# Side-chain substitutions in a minibinder against a Myxococcota CULT domain

The target is a CULT domain-containing protein from Myxococcota.

Target sequence: MLLDRERDRRSAPATIDKTADDEGEHSLVCIVCEHRISDTSHRIEMAGAHEHTFVNPNGIVHHIGCFNAAPGCGYVGDTETAFSWFPGWTWQVAVCGKCRALVGWIFRNAGEQFHGLILAALRET

Starting binder: MSEEEIEKELEKEFIKLIGKKYEKLSPEFREEFKKLRREMAKELVKIKDEEEFERAMRRNVERLKEIFLFGNQKKVR

Backbone model:
């Protein structure tokens, strides 16, 4: 949520879970190298839920959580519109900024952005 | 090469990369990949330098592979 949220984030149905993590903020780290990817304070809901399950064209099932910021990510490949789970949002592959293991996708729409992070690629600490 | 020839070449190289999984694509996904190849061909036909063209062809084949591997689908039940 940090620096790049603010007023432009409202282009999608951004439901923010305001109650879940008031007691404690937990880091979400790359399961491969423990690089910090995000934290639980960045959890949001998109399209009515924080968690989503989808299958890609290759037949792989991914369970993702939505986050308004994932500062530990790097990005690879082109920005694409084809096969976007979130209609109207482009996607780009997101990887761990340190070890470059797949951790999810960044979705962008008209200056708004969020991350769909593969929950199995992260460990809560 | 014409746009049509480029589109066919992209399809051939894409099938070569993903093999038997191409046959498992739903009709919806096949149509979406066809649209994507058409858009790629429209841009590729504009490239006059032969070496630049070959590099762009290879890049677009890799894009098709990446979208196949990492594109997002709706839930399937």
């Amino acid at each position: 949520m940090l620096l790049d949220r603010e007023r432009d984030r409202r282009s999608a149905p951004a439901t923010i879970d305001k109650t879940a993590d008031d007691e404690g903020e937990h880091s979400l780290v790359c399961i491969v190298c423990e690089h910090r990817i995000s934290d639980t304070s960045h959890r949001i809901e998109m399209a009515g839920a924080h968690e989503h399950t989808f299958v890609n064209p290759n037949g792989i099932v991914h369970h993702i959580g939505c986050f308004n910021a994932a500062p530990g990510c790097g990005y690879v490949g082109d920005t694409e519109t084809a096969f976007s789970w979130f209609p109207g949002w482009t996607w780009q592959v997101a990887v761990c900024g340190k070890c470059r293991a797949l951790v999810g996708w960044i979705f962008r729409n008209a200056g708004e952005q969020f991350h769909g992070l593969i929950l199995a690629a992260l460990r809560e600490t | 090469m014409s746009e049509e020839e480029i589109e066919k070449e992209l399809e051939k190289e894409f099938i070569k990369l993903i093999g038997k999984k191409y046959e498992k694509l739903s009709p919806e996904f096949r149509e979406e990949f066809k649209k994507l190849r058409r858009e790629m061909a429209k841009e590729l036909v504009k490239i006059k330098d032969e070496e630049e063209f070959e590099r762009a062809m290879r890049r677009n084949v890799e894009r098709l592979k990446e979208i196949f591997l990492f594109g997002n689908q709706k839930k399937v039940r």

All structures and outcomes here are computed, and none has been checked by experiment.

## Binder helix 4 and its surroundings

The first variant puts phenylalanine in place of the binder's Arg63, glutamate in place of Phe70 and glutamate in place of Lys74. It ranks worse than the starting design, our initial reference, and cannot be placed reliably. Arg63 forms salt bridges with target Asp78 and Glu80, Phe70 lies against target Val93 and Leu102, and Lys74 against target Trp85. Lost charge pairing and an acid on a hydrophobic surface are both plausible costs.

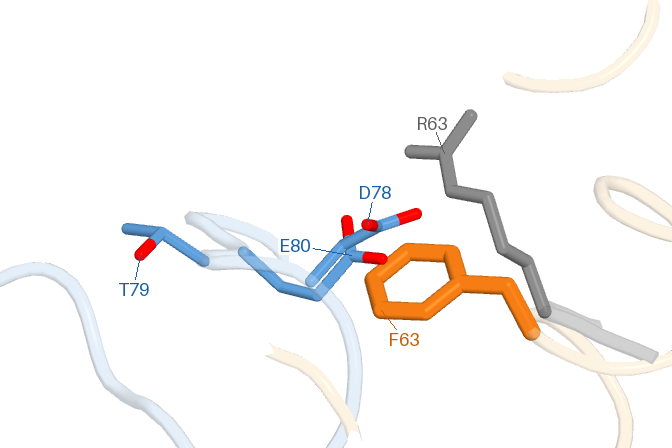
Phenylalanine in place of Arg63, overlaid on the earlier pose near target Asp78 and Glu80, with the old side chain gray, the new one orange and target residues blue. These views use one predicted model apiece and draw its polar contacts as dashes; the text counts only contacts that most of the models share.

Phenylalanine in place of Leu25, lysine in place of Ile67 and asparagine in place of Leu69 are predicted to weaken binding greatly. The model settles on no binding mode. Ile67 sits against target Glu80, Phe83 and Trp91, and this largely aromatic setting may suit a charge poorly.

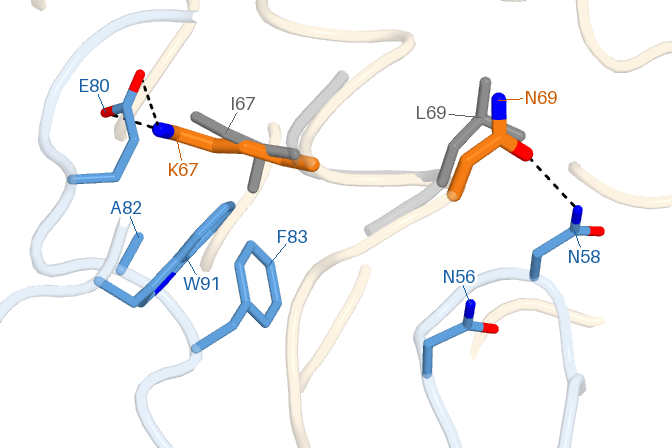
Lysine in place of Ile67 and asparagine in place of Leu69, near target Asn56, Asn58, Phe83 and Trp91.

## Around target Pro57 and Phe83

Leucine in place of Phe29 and phenylalanine in place of Leu36, both in helix 3, are predicted to strengthen binding. Position 29 gives up target Phe83 but keeps Pro57, while position 36 newly reaches target Ala82, probably widening the hydrophobic contact. The backbone hydrogen bond to target Asn56 also passes from Leu69 to Phe70 and Gly71. This variant becomes the reference.

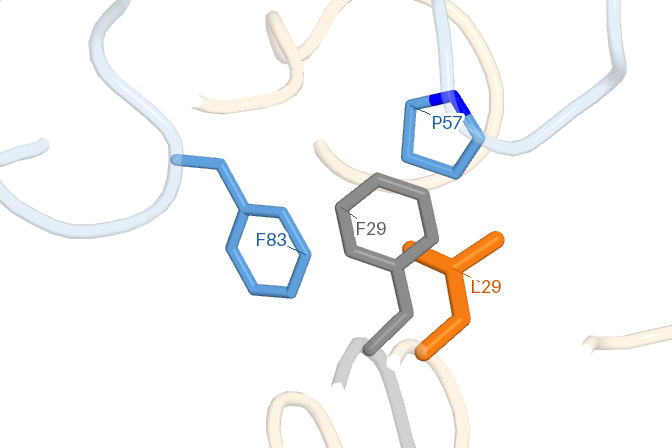
Leucine in place of Phe29, beside target Pro57 and Phe83.

With methionine in place of Leu29, lysine in place of Glu32 and valine in place of Asn72, the design ranks lower. Met29 regains target Phe83, and Lys32 touches it as glutamate does. However, Val72 lacks the asparagine's contact with target Phe54, and Gly71 loses its bond to target Asn56. Those losses may outweigh the gain.

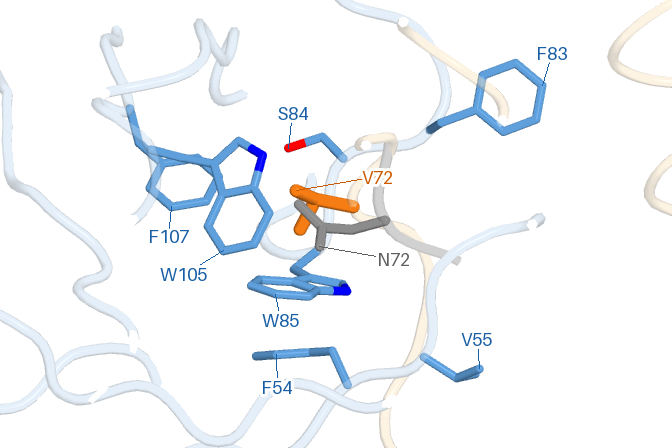
Valine in place of Asn72, among target Phe54, Phe83, Ser84 and Trp85.

Phenylalanine in place of Leu29 together with methionine in place of Phe70 is predicted to be very harmful, leaving the binder's position uncertain. The starting design accommodates Phe29, so suspicion falls on losing the ring against target Val93 and Leu102, though Phe29 could also crowd the new Phe36.

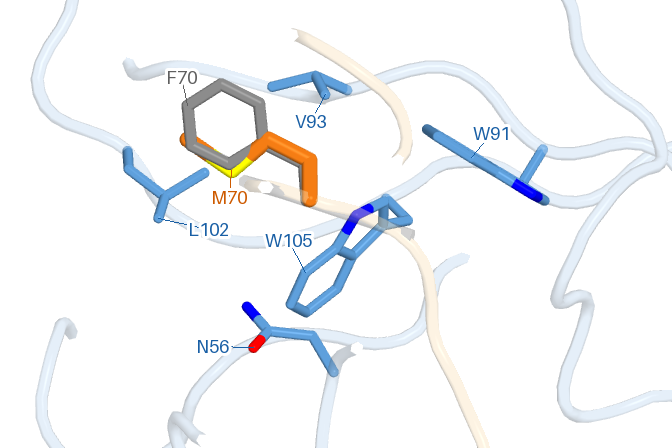
Methionine in place of Phe70, near target Trp91, Val93, Leu102 and Trp105.

A variant with threonine in place of Phe33 and glutamine in place of Asn72 ranks far lower and yields no dependable complex. Threonine probably cannot cover target Pro57 and Phe83 as the ring does, and the longer glutamine may fit poorly beside target Phe54 and Trp85.

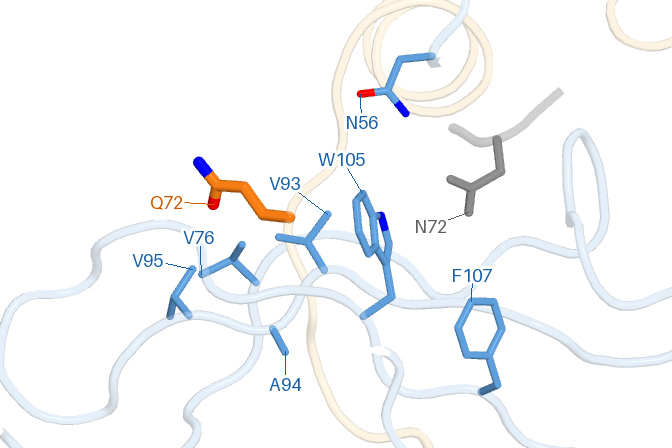
Glutamine in place of Asn72, overlaid on the earlier pose, with target Asn56, Trp105 and Phe107.

## The end of helix 4 and the adjoining loop

Aspartate in place of Glu66, isoleucine in place of Phe68 and glutamine in place of Leu69 are predicted to weaken binding. The shorter acid loses the hydrogen bond to target Asp78's backbone. Ile68 still touches target Asn58, but gives up the backbone bond to it and the packing against Pro57. The bond to target Asn56 shifts back to position 69, and new contacts between Lys21 and target Asn58 apparently do not compensate.

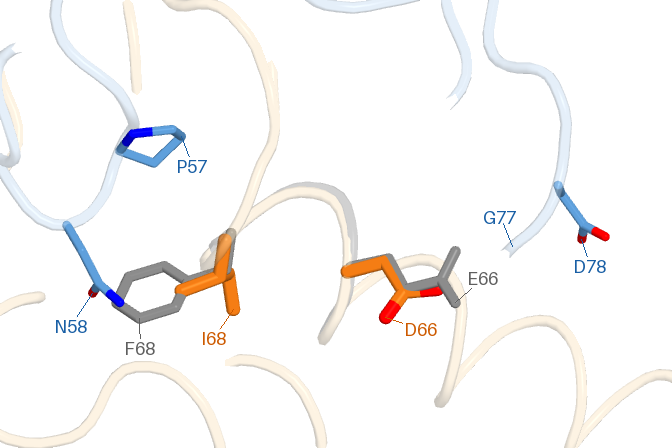
Isoleucine in place of Phe68 and aspartate in place of Glu66, near target Pro57, Asn58 and Asp78.

Glutamate in place of Arg63 plus phenylalanine in place of Leu69 ranks much worse, with no trustworthy placement. Leu69 only grazes the target, so the clearer suspect is the charge reversal, which replaces salt bridges to target Asp78 and Glu80 with likely repulsion.

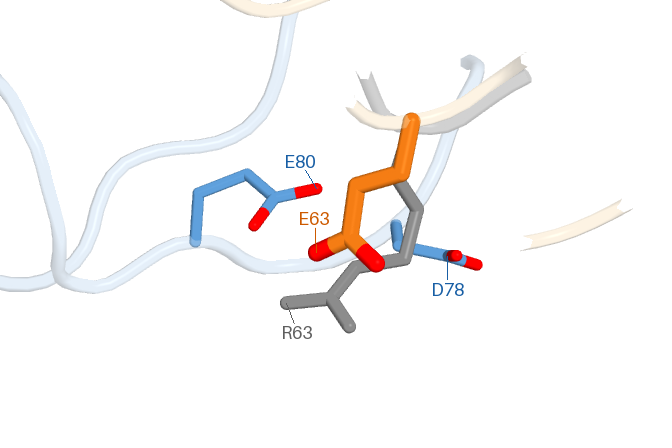
Glutamate in place of Arg63, beside target Asp78 and Glu80.

Methionine in place of Leu25 and glutamate in place of Leu69 are predicted to be highly damaging. The binding mode becomes uncertain, yet both leucines hardly meet the target, so the contacts do not explain this.

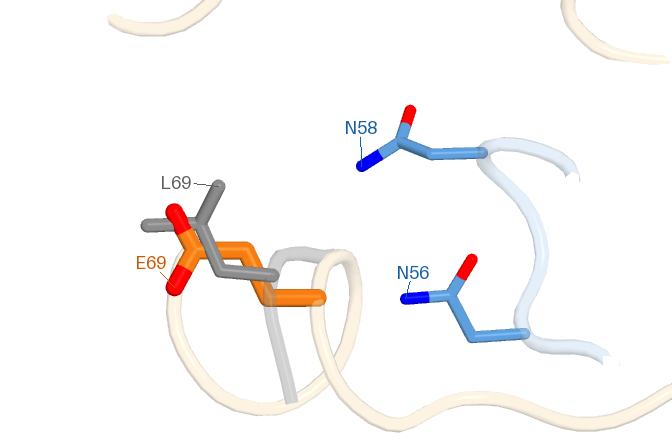
Glutamate in place of Leu69, near target Asn56 and Asn58.

With asparagine in place of Leu29 and lysine in place of Leu69, the binder ranks worse. Asn29 touches target Phe83 instead of Pro57, plausibly leaving the proline's nonpolar ring less well covered. Lys69 takes over the backbone bond to target Asn56 from Phe70 and Gly71, and Gln73 gains contact with target Phe83.

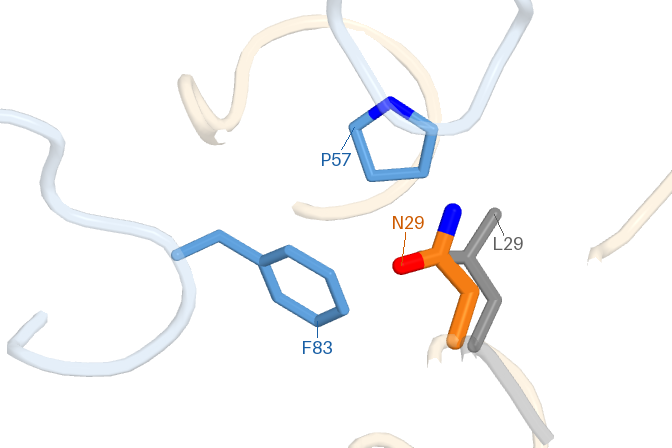
Asparagine in place of Leu29, beside target Pro57 and Phe83.

Threonine in place of Leu69 and serine in place of Gly71 are predicted to weaken binding sharply, and no clear pose emerges. Gly71 bonds to target Asn56 through its backbone, and this turn may need glycine's flexibility or lack of bulk.

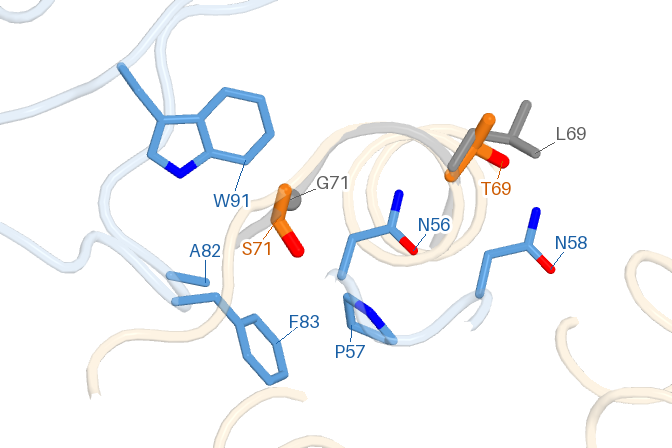
Serine in place of Gly71 and threonine in place of Leu69, near target Asn56, Pro57 and Phe83.

## Facing the target's tryptophans

Alanine in place of Ile67, tyrosine in place of Phe70 and glycine in place of Asn72 are predicted to be advantageous. Ala67 keeps only target Phe83, while Tyr70 picks up target Trp91 and retains Val93 and Leu102. Gly72 sheds the side-chain contacts but preserves the backbone bond to target Phe83, and Arg63 now also rests against target Glu80. The smaller neighbors may let the tyrosine settle in, though no substitution can be credited alone. All three carry forward into the new reference.

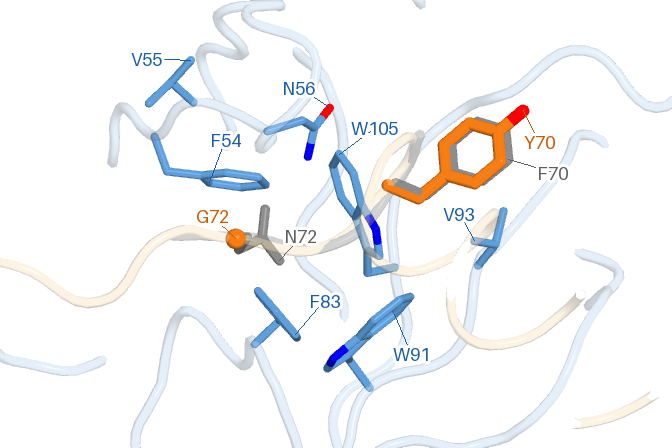
Tyrosine in place of Phe70 and glycine in place of Asn72, among target Phe83, Trp91, Val93 and Trp105.

Combining leucine in place of Phe33, glutamate in place of Arg63 and leucine in place of Phe68 ranks far worse. The model cannot dock this variant convincingly. Both rings lie against target Pro57, which leucines may cover less well, and an acid again takes the position facing target Glu80.

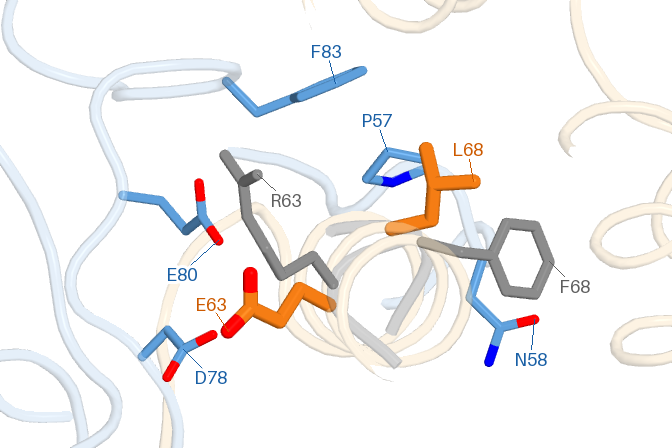
Leucine in place of Phe68 and glutamate in place of Arg63, overlaid on the earlier pose near target Pro57, Asn58 and Glu80.

Tyrosine in place of Glu66, leucine in place of Tyr70 and phenylalanine in place of Gly71 are predicted to be severely harmful, with the pose unresolved. The ring against target Trp91, Val93 and Leu102 is gone, and a bulky residue enters the turn beside target Asn56. Either could be responsible.

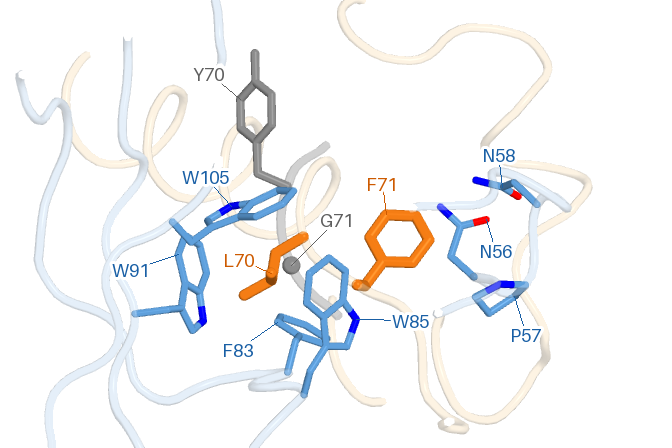
Leucine in place of Tyr70 and phenylalanine in place of Gly71, near target Asn56, Trp91 and Trp105.

The variant with tyrosine in place of Phe36, glutamine in place of Ala67 and phenylalanine in place of Gly72 ranks much lower and has no reliable fit. All three positions contact target Phe83 in the reference and all three grow, which suggests crowding.

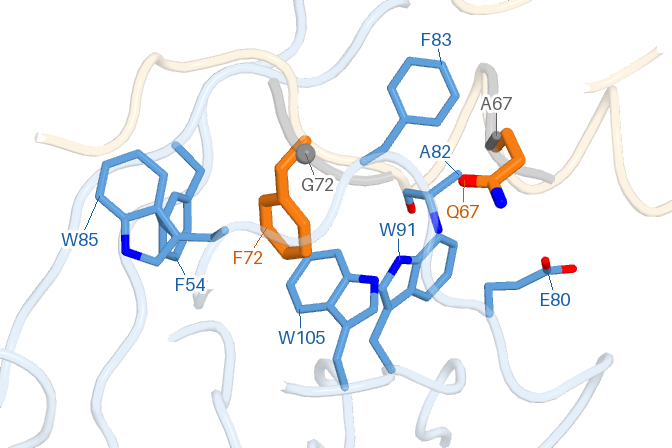
Phenylalanine in place of Gly72 and glutamine in place of Ala67, near target Phe54, Phe83 and Trp85.

Glutamate in place of Ala67 with valine in place of Gly72 is predicted to weaken binding drastically. Again the placement is doubtful. Glutamate brings a negative charge near target Phe83 and Glu80, and branched valine may restrict the loop. Val72 keeps a pose in an earlier variant, so the acid or the changed surroundings probably matter.

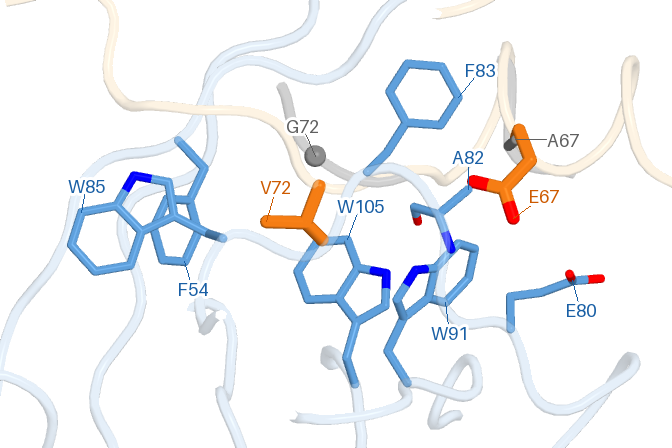
Valine in place of Gly72 and glutamate in place of Ala67, near target Glu80, Phe83 and Trp85.

## The binder's strand and the interface rim

Arginine in place of Glu32, alanine in place of Val45 and tryptophan in place of Gln73 are predicted to be helpful. Arg32 stays against target Phe83, and position 45 remains outside the interface. Trp73 keeps the backbone pairing with target Val55 and trades packing on that residue for Pro57, a natural partner for an aromatic ring. Lys74 joins the pairing with target Val55, Tyr70's backbone gains a bond to target Trp85, and the bond to target Asn56 returns to Leu69. Better strand pairing may underlie the gain, and this variant is now the reference.

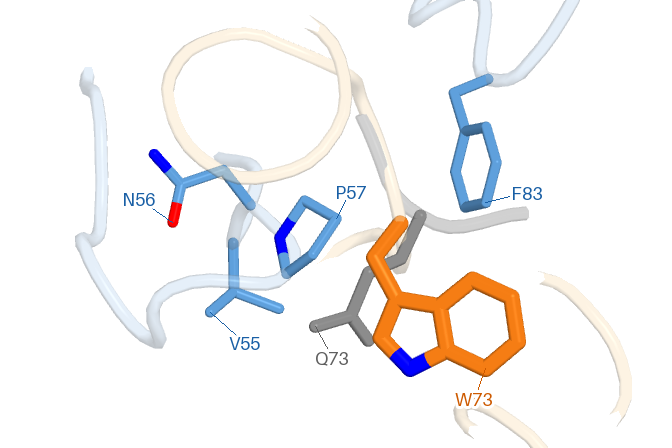
Tryptophan in place of Gln73, beside target Val55, Asn56 and Pro57.

Phenylalanine in place of the binder's Met57 and glutamate in place of Leu69 are predicted to be tolerated, ranking about level with the reference, which stays. Position 57 makes no lasting target contact. Glu69 keeps the backbone bond to target Asn56 and adds a hydrogen bond to target Asn58, without evident benefit. Its earlier poor showing may therefore reflect Met25 or the different background.

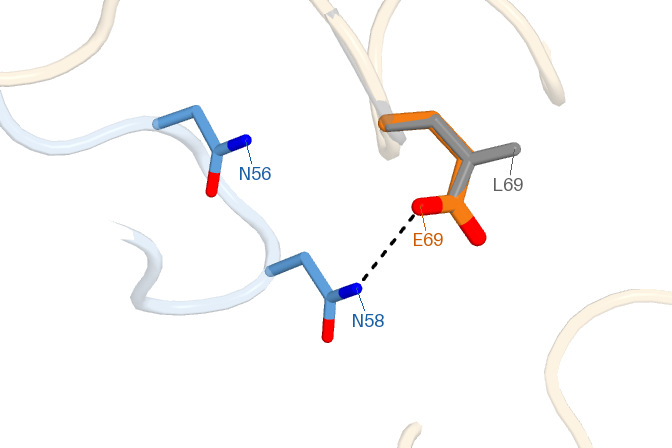
Glutamate in place of Leu69, alongside target Asn56 and Asn58.

With methionine in place of Leu25 and threonine in place of Arg63, the design ranks far lower and loses its defined pose. Threonine cannot form the salt bridge to target Glu80. Leu25 only brushes target Pro57, but every variant replacing it does badly, so it may support the binder's own fold.

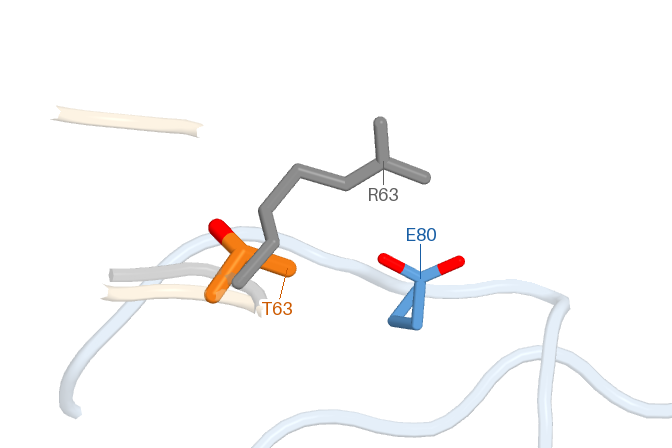
Threonine in place of Arg63, overlaid on the earlier pose near target Glu80.

## What the target wants

The best design carries Leu29, Arg32, Phe36, Ala45, Ala67, Tyr70, Gly72 and Trp73. It ranks far better than the start, and its interface is predicted with confidence.

Final binder: MSEEEIEKELEKEFIKLIGKKYEKLSPELRERFKKFRREMAKELAKIKDEEEFERAMRRNVERLKEAFLYGGWKKVR

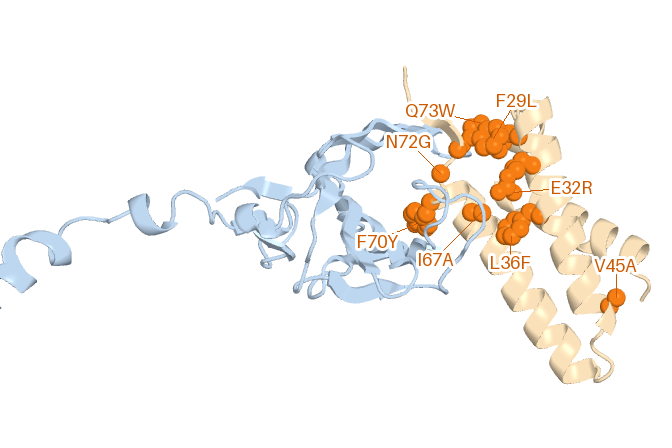
The final complex, with the target pale blue, the binder pale orange and side chains that differ from the start as orange spheres.

The predictions favor hydrophobic cover over target Pro57 and Phe83, supplied by the binder's Leu29, Phe33, Phe36, Phe68 and Trp73. They favor an aromatic ring at binder position 70 against target Trp91, Val93 and Leu102, with small residues nearby: Ala67, Gly71 and Gly72. Arg63 provides a positive charge opposite target Glu80, while the binder's backbone at 68 to 76 bonds to the target, including strand pairing with Thr53 and Val55.

Because the substitutions come in groups, the warnings are inferences too. The predictions disfavor removing Arg63, losing the rings at 33, 68 or 70, putting long polar or charged side chains at 67, enlarging the glycines at 71 and 72, and replacing Leu25.